Researcher: A loop tryptophan marks this site on the ribosomal-protein-alanine N-acetyltransferase from Emcibacter, and our binder is a nanobody.

The target sequence: MTGKDLSFHVCGVETASLLAELHGLGFEHTPERAWSIEEFNTLLAMPGVFGLVAMLGDDPAGFLLVRQVVDEAEILTITVRPDYRRQGLAGRLLGQLKAMLRDGGKTEKLFLEVREDNKAARALYTRQGFEKIGLRENYYSGQNGGALDAILMACTLS

The starting nanobody: QVQLQESGGGLVQTGGSLRLSCKASGRTFGIKFIAWSRQAPGKQREFVASIDWDGRRTYYSGSVKGRFTVSRDNAKETVYLQMNDLKPEDSAVYYCAAIARSPSGIPADIELYWGRGTQVTVSS

Backbone model:
Amino acid sequence: MTGKDLSFHVCGVETASLLAELHGLGFEHTPERAWSIEEFNTLLAMPGVFGLVAMLGDDPAGFLLVRQVVDEAEILTITVRPDYRRQGLAGRLLGQLKAMLRDGGKTEKLFLEVREDNKAARALYTRQGFEKIGLRENYYSGQNGGALDAILMACTLS
Amino acid sequence: QVQLQESGGGLVQTGGSLRLSCKASGRTFGIKFIAWSRQAPGKQREFVASIDWDGRRTYYSGSVKGRFTVSRDNAKETVYLQMNDLKPEDSAVYYCAAIARSPSGIPADIELYWGRGTQVTVSS
């Protein structure tokens, strides 16, 4: 596993089938549904939407979708295959995205939202240079009928 | 969590106009943006237009730009697609989709919801 080369590939509509497969693996045994190939086609056809796939050798290991509009970008989803989790791939995907957006020279801020109780994801995003910039109160349904905030985070690229 | 209902389809002659509506209900405060797509028989579904939920930004495919306008009525939680100068190649089932923040928020932070579609037929 660790001997395979890590590479990244920008993806558009031509990869909808691959992204649907990766998304399905990421949500296996969860209550969230996997998106269809047609749904990925629709998203990837929208202006400013593209994907970034992490490959270990010839094996796709995870991806993200991002929507870039004018001087802002927003992560729509990020998924790592279960077999490749806890190897830092989500951080590597984020790092590569930031490098690409910086090289493009147009994007000033990269945004994401995360559930307040997701300590691991928030720690990862903080290590990746994201800072809390706001919240949406009581946005997610919590356990036993309680509610959880969505934490809005941003990374300055300029 | 989000329910969408399209309306306004029908039969119209070339050069005519129609206005489609997409009424959102349920957990609408989670919506990031609404997209219109269409699918003709034997063809893949294609993007038509989109509008951010706050109404600020709109986007159009090249095939409809200048003829179609997407807009939002905040009070009615309804998105409209005004279609002018219709052509036979615009005939399709039109769908609205909501791209919304996932109710769970983990690990993906969005979810997609689709309406059932409304038929638009443009005759010669």
């Amino acid at each position: 596993m660790t001997g395979k080369d890590l590479s990244f590939h920008v993806c558009g509509v031509e990869t909808a089938s691959l992204l649907a497969e990766l998304h399905g693996l990421g949500f296996e045994h969860t209550p969230e549904r996997a998106w269809s190939i047609e749904e990925f086609n629709t998203l990837l056809a929208m202006p400013g939407v593209f994907g970034l796939v992490a490959m270990l050798g010839d094996d796709p290991a995870g991806f993200l979708l991002v929507r870039q509009v004018v001087d802002e970008a927003e992560i729509l989803t990020i998924t790592v295959r279960p077999d490749y989790r806890r190897q830092g791939l989500a951080g590597r995907l984020l790092g590569q995205l930031k490098a690409m957006l910086r090289d493009g020279g147009k994007t000033e801020k990269l945004f994401l939202e995360v559930r307040e109780d997701n300590k691991a994801a928030r720690a990862l995003y903080t290590r990746q240079g994201f800072e809390k910039i706001g919240l949406r109160e009581n946005y997610y349904s919590g356990q036993n009928g309680g509610a959880l905030d969505a934490i809005l985070m941003a990374c300055t690229l300029s | 969590q989000v329910q969408l209902q399209e309306s306004g389809g029908g039969l119209v002659q070339t050069g005519g106009s129609l206005r489609l509506s997409c009424k959102a209900s349920g957990r609408t405060f989670g919506i990031k943006f609404i997209a219109w797509s269409r699918q003709a028989p034997g063809k893949q579904r294609e993007f038509v237009a989109s509008i951010d939920w706050d109404g600020r930004r709109t986007y159009y495919s090249g095939s409809v730009k200048g003829r179609f306008t997407v807009s939002r009525d905040n009070a009615k939680e309804t998105v409209y697609l005004q279609m002018n100068d219709l052509k036979p190649e615009d005939s399709a089932v039109y769908y609205c989709a909501a791209i919304a923040r996932s109710p769970s928020g983990i690990p993906a932070d969005i979810e997609l919801y689709w309406g059932r579609g409304t038929q638009v037929t443009v005759s010669s």

Modeller: That tryptophan is W35, with each chain numbered sequentially rather than by an antibody scheme. Every structure and binding effect here is computed, not observed. All mutations are in the binder, and each variant is built on the reference, the best design so far. They carry forward only if the variant replaces it.

Researcher: Does F29S with A108P improve binding?

Modeller: Yes, it is predicted to, so this becomes the reference. In CDR1, serine gives up most of the packing on target Y139. In CDR3, proline only grazes target T77, as alanine does. Binder F47 and I99 gain packing on target A45 and M46. Proline may stiffen the loop usefully, but neither mutation is isolated.

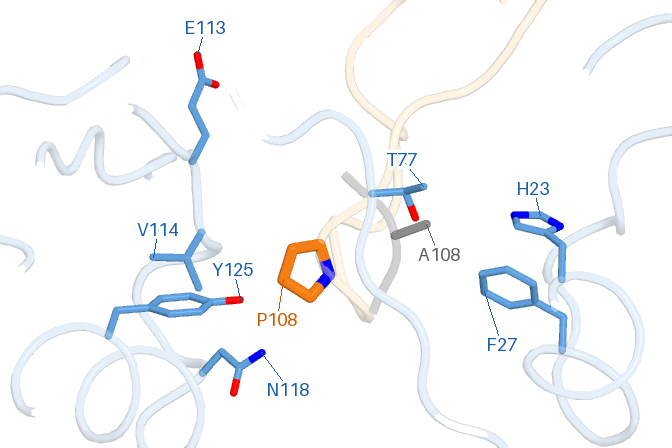
A108P near target F27, T77 and Y125, with the old side chain gray, the new one orange and target residues blue. Only one of the repeated predictions is pictured each time, with dashes for its possible hydrogen bonds; a bond that most other predictions lack is treated as absent in the text.

Researcher: Following P108L and L112R, how does the binder compare?

Modeller: It is predicted to bind far worse. Binder L112, in CDR3, rests against target W35, E39 and L43, a partly oily patch that may not suit arginine. No reliable bound arrangement emerges, so the new contacts are unknown.

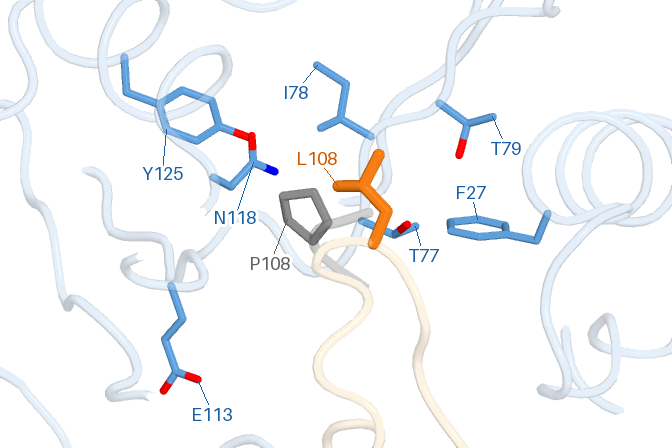
P108L near target T77, I78 and Y125.

Researcher: Would it bind better or worse after I106D and L112S?

Modeller: Worse, the predictions suggest. In CDR3, aspartate trades packing on target R115 for a hydrogen bond to N118. Serine hydrogen-bonds to target E39 but loses L43 and the backbone bond to R33. The new polar contacts apparently don't repay what is lost.

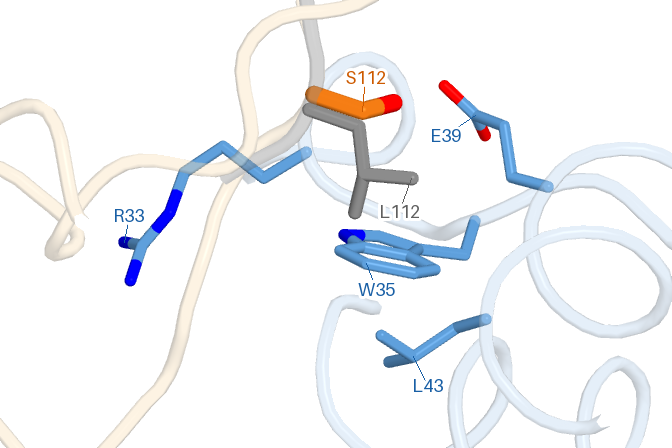
L112S beside target R33, W35, E39 and L43.

Researcher: How should G30S, D109Y and I110V together be ranked?

Modeller: Level with the reference in predicted binding, so they aren't kept. In CDR3, tyrosine packs on target H23, F27, E32 and W35, where aspartate only brushes L76 and T77. Valine keeps isoleucine's packing on target W35 and L76 and adds a backbone bond to L76. Position 30 still skims target Y139. The contacts don't explain why this brings no gain.

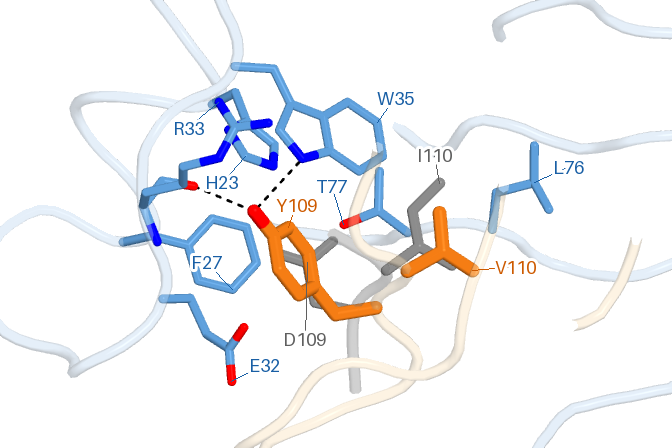
D109Y and I110V among target H23, F27, W35 and L76.

Researcher: Does combining Y59F, I99D and L112F improve binding?

Modeller: No, predicted binding is much worse, and the complex cannot be placed with confidence. CDR2's Y59 loses only its hydroxyl, and position 112 becomes bulkier. Aspartate puts a charge where CDR3's I99 packs on target M46, a plausible but unproven cause.

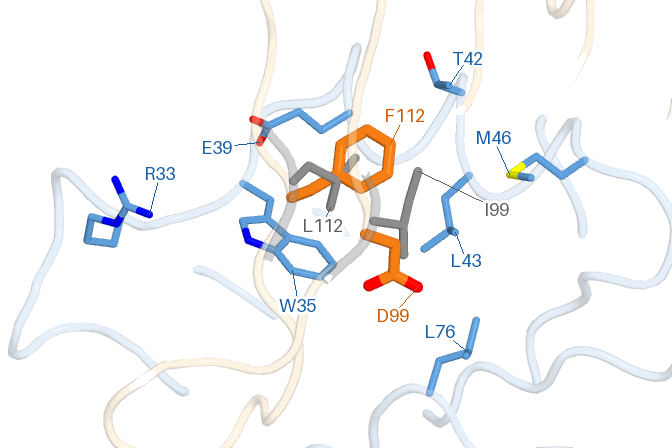
L112F and I99D near target W35, L43 and M46.

Researcher: Following S29I, G30S and R57H, how does it compare?

Modeller: It is expected to bind better and becomes the reference. Isoleucine restores packing on target Y139, which position 30 still only grazes. In CDR2, histidine exchanges a salt bridge with target E72 for packing on V69 and V70. Binder R101 also gains bonds to target E74 and the I75 backbone. Any of these could contribute.

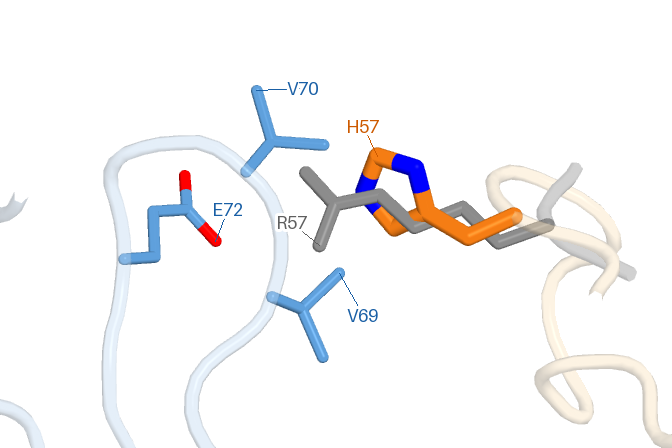
R57H beside target V69, V70 and E72.

Researcher: Would it bind better or worse after S102H and S104W?

Modeller: Worse, as modelled. Both CDR3 serines hydrogen-bond to target E32, and neither replacement does, though histidine packs against it. Binder R101 also loses its bridge to target E74. Small hydroxyl side chains seem better suited to this acidic spot.

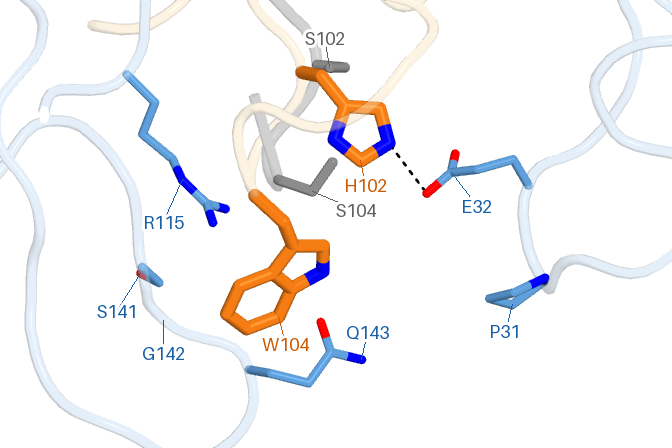
S104W and S102H near target P31, E32 and R115.

Researcher: Where does the F33D, Y59F and G105E variant rank?

Modeller: Far below the reference in predicted binding. In CDR1, aspartate forms a salt bridge with target R67 but gives up phenylalanine's packing on M46 and R67, which may be the main cost. Position 59 keeps its contacts, and CDR3's E105 gains a backbone bond to target N118. Binder K32 loses its bridge to target E113.

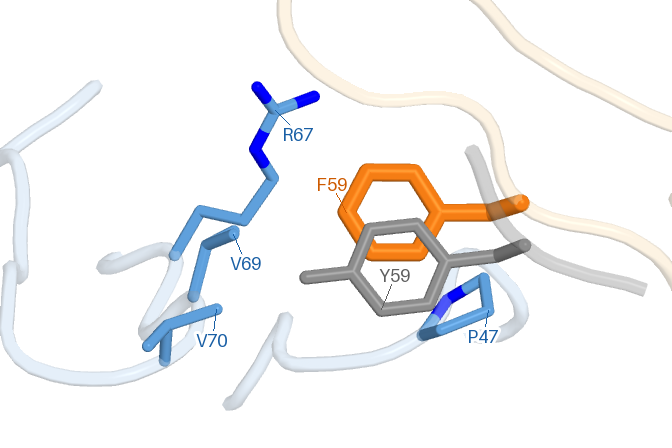
Y59F beside target P47, R67 and V69.

Researcher: Do I29F, S30G and P108A improve binding?

Modeller: No, restoring these starting residues is predicted to weaken it. Phenylalanine still packs on target Y139, and glycine adds a backbone bond there. But alanine loses the backbone bond to target T77 that proline makes in this reference, and binder D109 slips off target H23. That fits proline shaping CDR3, without proving it.

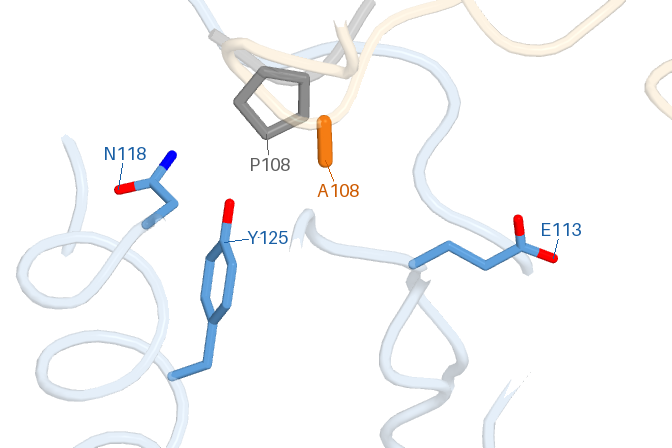
P108A near target E113, N118 and Y125.

Researcher: Following I106L, I110F and L112G, how does it compare?

Modeller: Its predicted binding is far worse. Leucine loses the packing on target R115 and N118. Phenylalanine keeps target W35 and L76 but not L43, and glycine holds no stable contact. Binder R101 and P108 lose their bonds to the backbone of target I75 to T77, suggesting a looser loop overall.

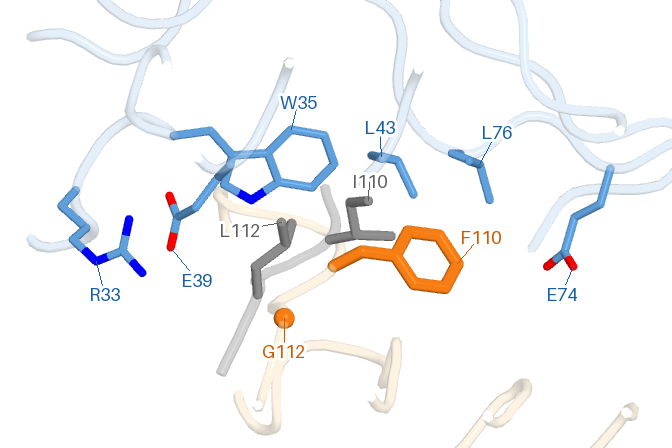
I110F and L112G near target W35, L43 and L76.

Researcher: Better or worse after I29V, I106L and L112W?

Modeller: Worse, by prediction. Valine scarcely reaches target Y139, and leucine at 106 again loses isoleucine's packing. Tryptophan spreads over target W35, E39, T42 and L43 but lacks the backbone bond to R33. The extra bulk apparently doesn't offset these losses.

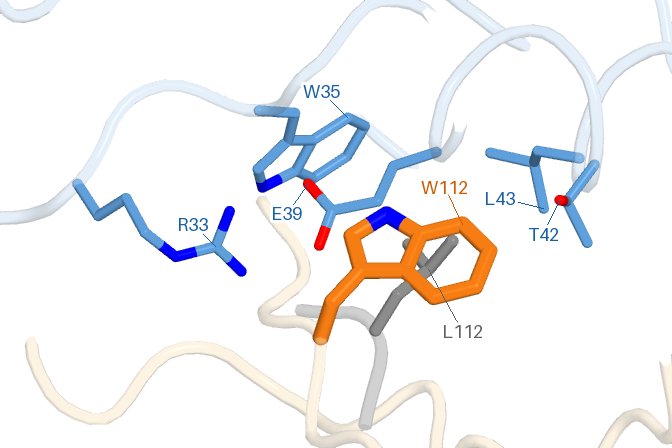
L112W against target W35, E39, T42 and L43.

Researcher: How should H57Y, I110V and E111K be ranked?

Modeller: Above the reference in predicted binding, so they carry forward. In CDR3, lysine replaces a like-charge encounter with target E32 by a salt bridge, and hydrogen-bonds to the R33 backbone. Tyrosine keeps the packing on target V69 and V70, while valine keeps W35 and L76 but loses L43. The charge reversal is the likeliest explanation, though it isn't tested alone.

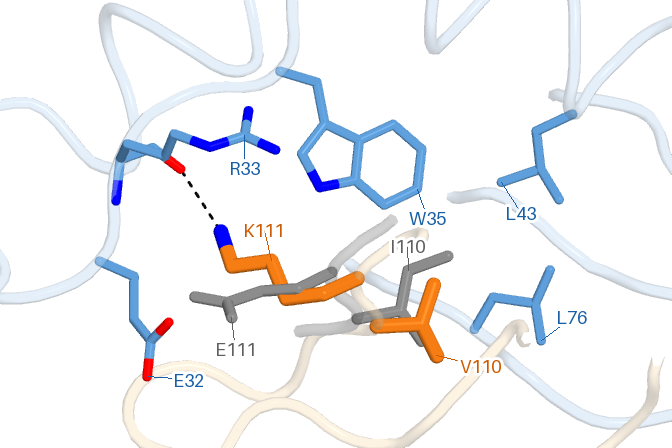
I110V and E111K near target E32, R33, W35 and L76.

Researcher: Does D109G with L112K improve binding?

Modeller: No, it is predicted to be far worse, with no dependable binding geometry. In this reference, D109 hydrogen-bonds to target H23 and T77, and L112 packs on T42 and L43. Glycine removes the first side chain and lysine puts a charge on the second, so either could matter.

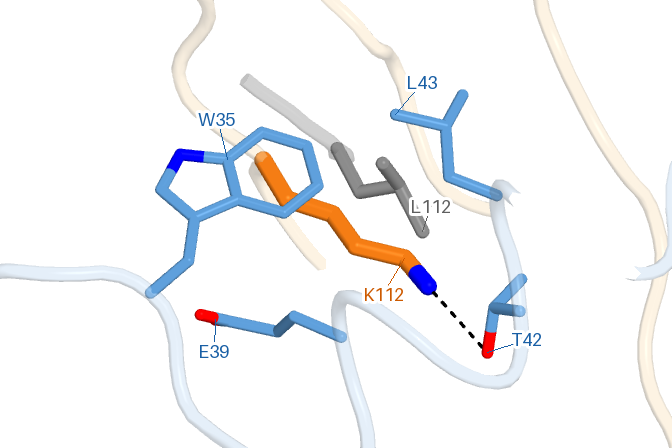
L112K near target W35, E39, T42 and L43.

Researcher: Following R27V, Y57M and P108N, how does it compare?

Modeller: Computed binding is much worse. In CDR1, valine loses arginine's hydrogen bond to the backbone of target Y139. Methionine touches target V70 but not V69. Asparagine bonds to the backbone of target T77 and E113, yet binder R101 loses its bonds to E74, I75 and L76, perhaps because the loop shifts without proline.

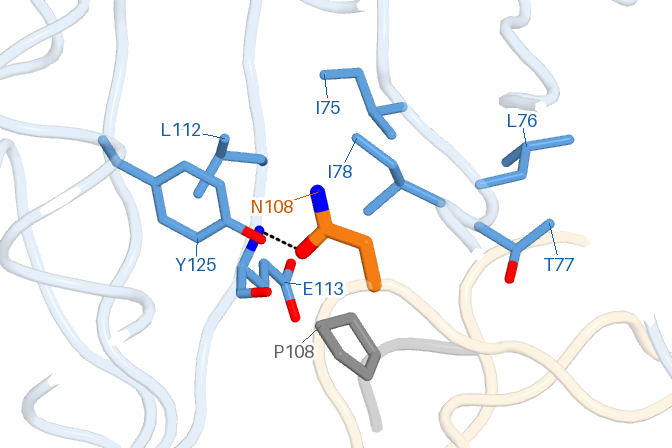
P108N among target I75, T77 and E113.

Researcher: Would it bind better or worse after K32D, R56G and Y59I?

Modeller: Far worse, in the predictions. CDR1's K32 bridges target E74 and E113, whereas aspartate sets a like charge beside E74. Glycine removes CDR2's salt bridge to target E72. Isoleucine still packs on target P47 and V69, so the lost charge pairing looks the likelier cause.

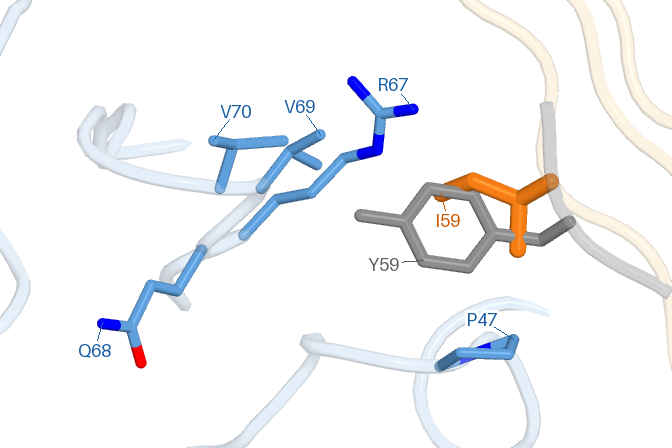
Y59I beside target P47, R67 and V69.

Researcher: Which design is best overall?

Modeller: The one carrying F29I, G30S, R57Y, A108P, I110V and E111K relative to the start. It is predicted to bind far better than the start, with a confidently modelled interface.

Its sequence: QVQLQESGGGLVQTGGSLRLSCKASGRTISIKFIAWSRQAPGKQREFVASIDWDGRYTYYSGSVKGRFTVSRDNAKETVYLQMNDLKPEDSAVYYCAAIARSPSGIPPDVKLYWGRGTQVTVSS

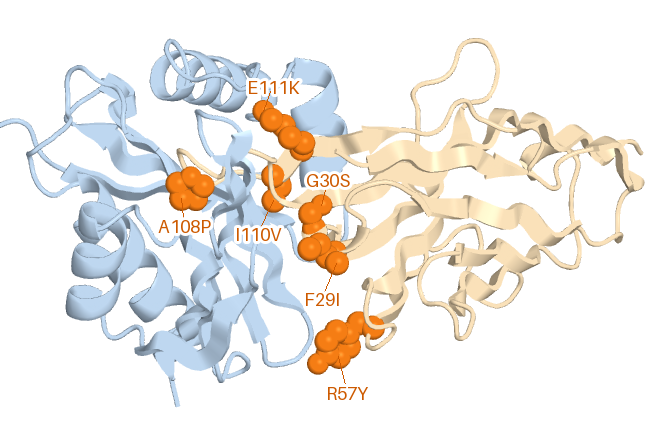
The final complex, with the target pale blue, the binder pale orange and side chains that differ from the start as orange spheres.

Researcher: What does this target want from a binder?

Modeller: The predictions favor positive side chains facing its glutamates: binder K32 and R101 at target E74 and E113, R56 at E72, and K111 at E32. Small polar residues suit positions 102 and 104 near target E32, while binder D109 bonds to target H23 and T77.

They also favor hydrophobic packing: binder I29 on target Y139, F33 and I99 around M46, Y57 and Y59 around V69, I106 on R115, V110 on W35 and L76, and L112 on T42 and L43. Proline at 108 appears to help seat CDR3.

They disfavor acids at binder positions 32, 33 and 99, bulk at 102 and 104, and replacing I106, P108 or L112. Since mutations always come in combination, these are inferences from patterns rather than effects of single residues.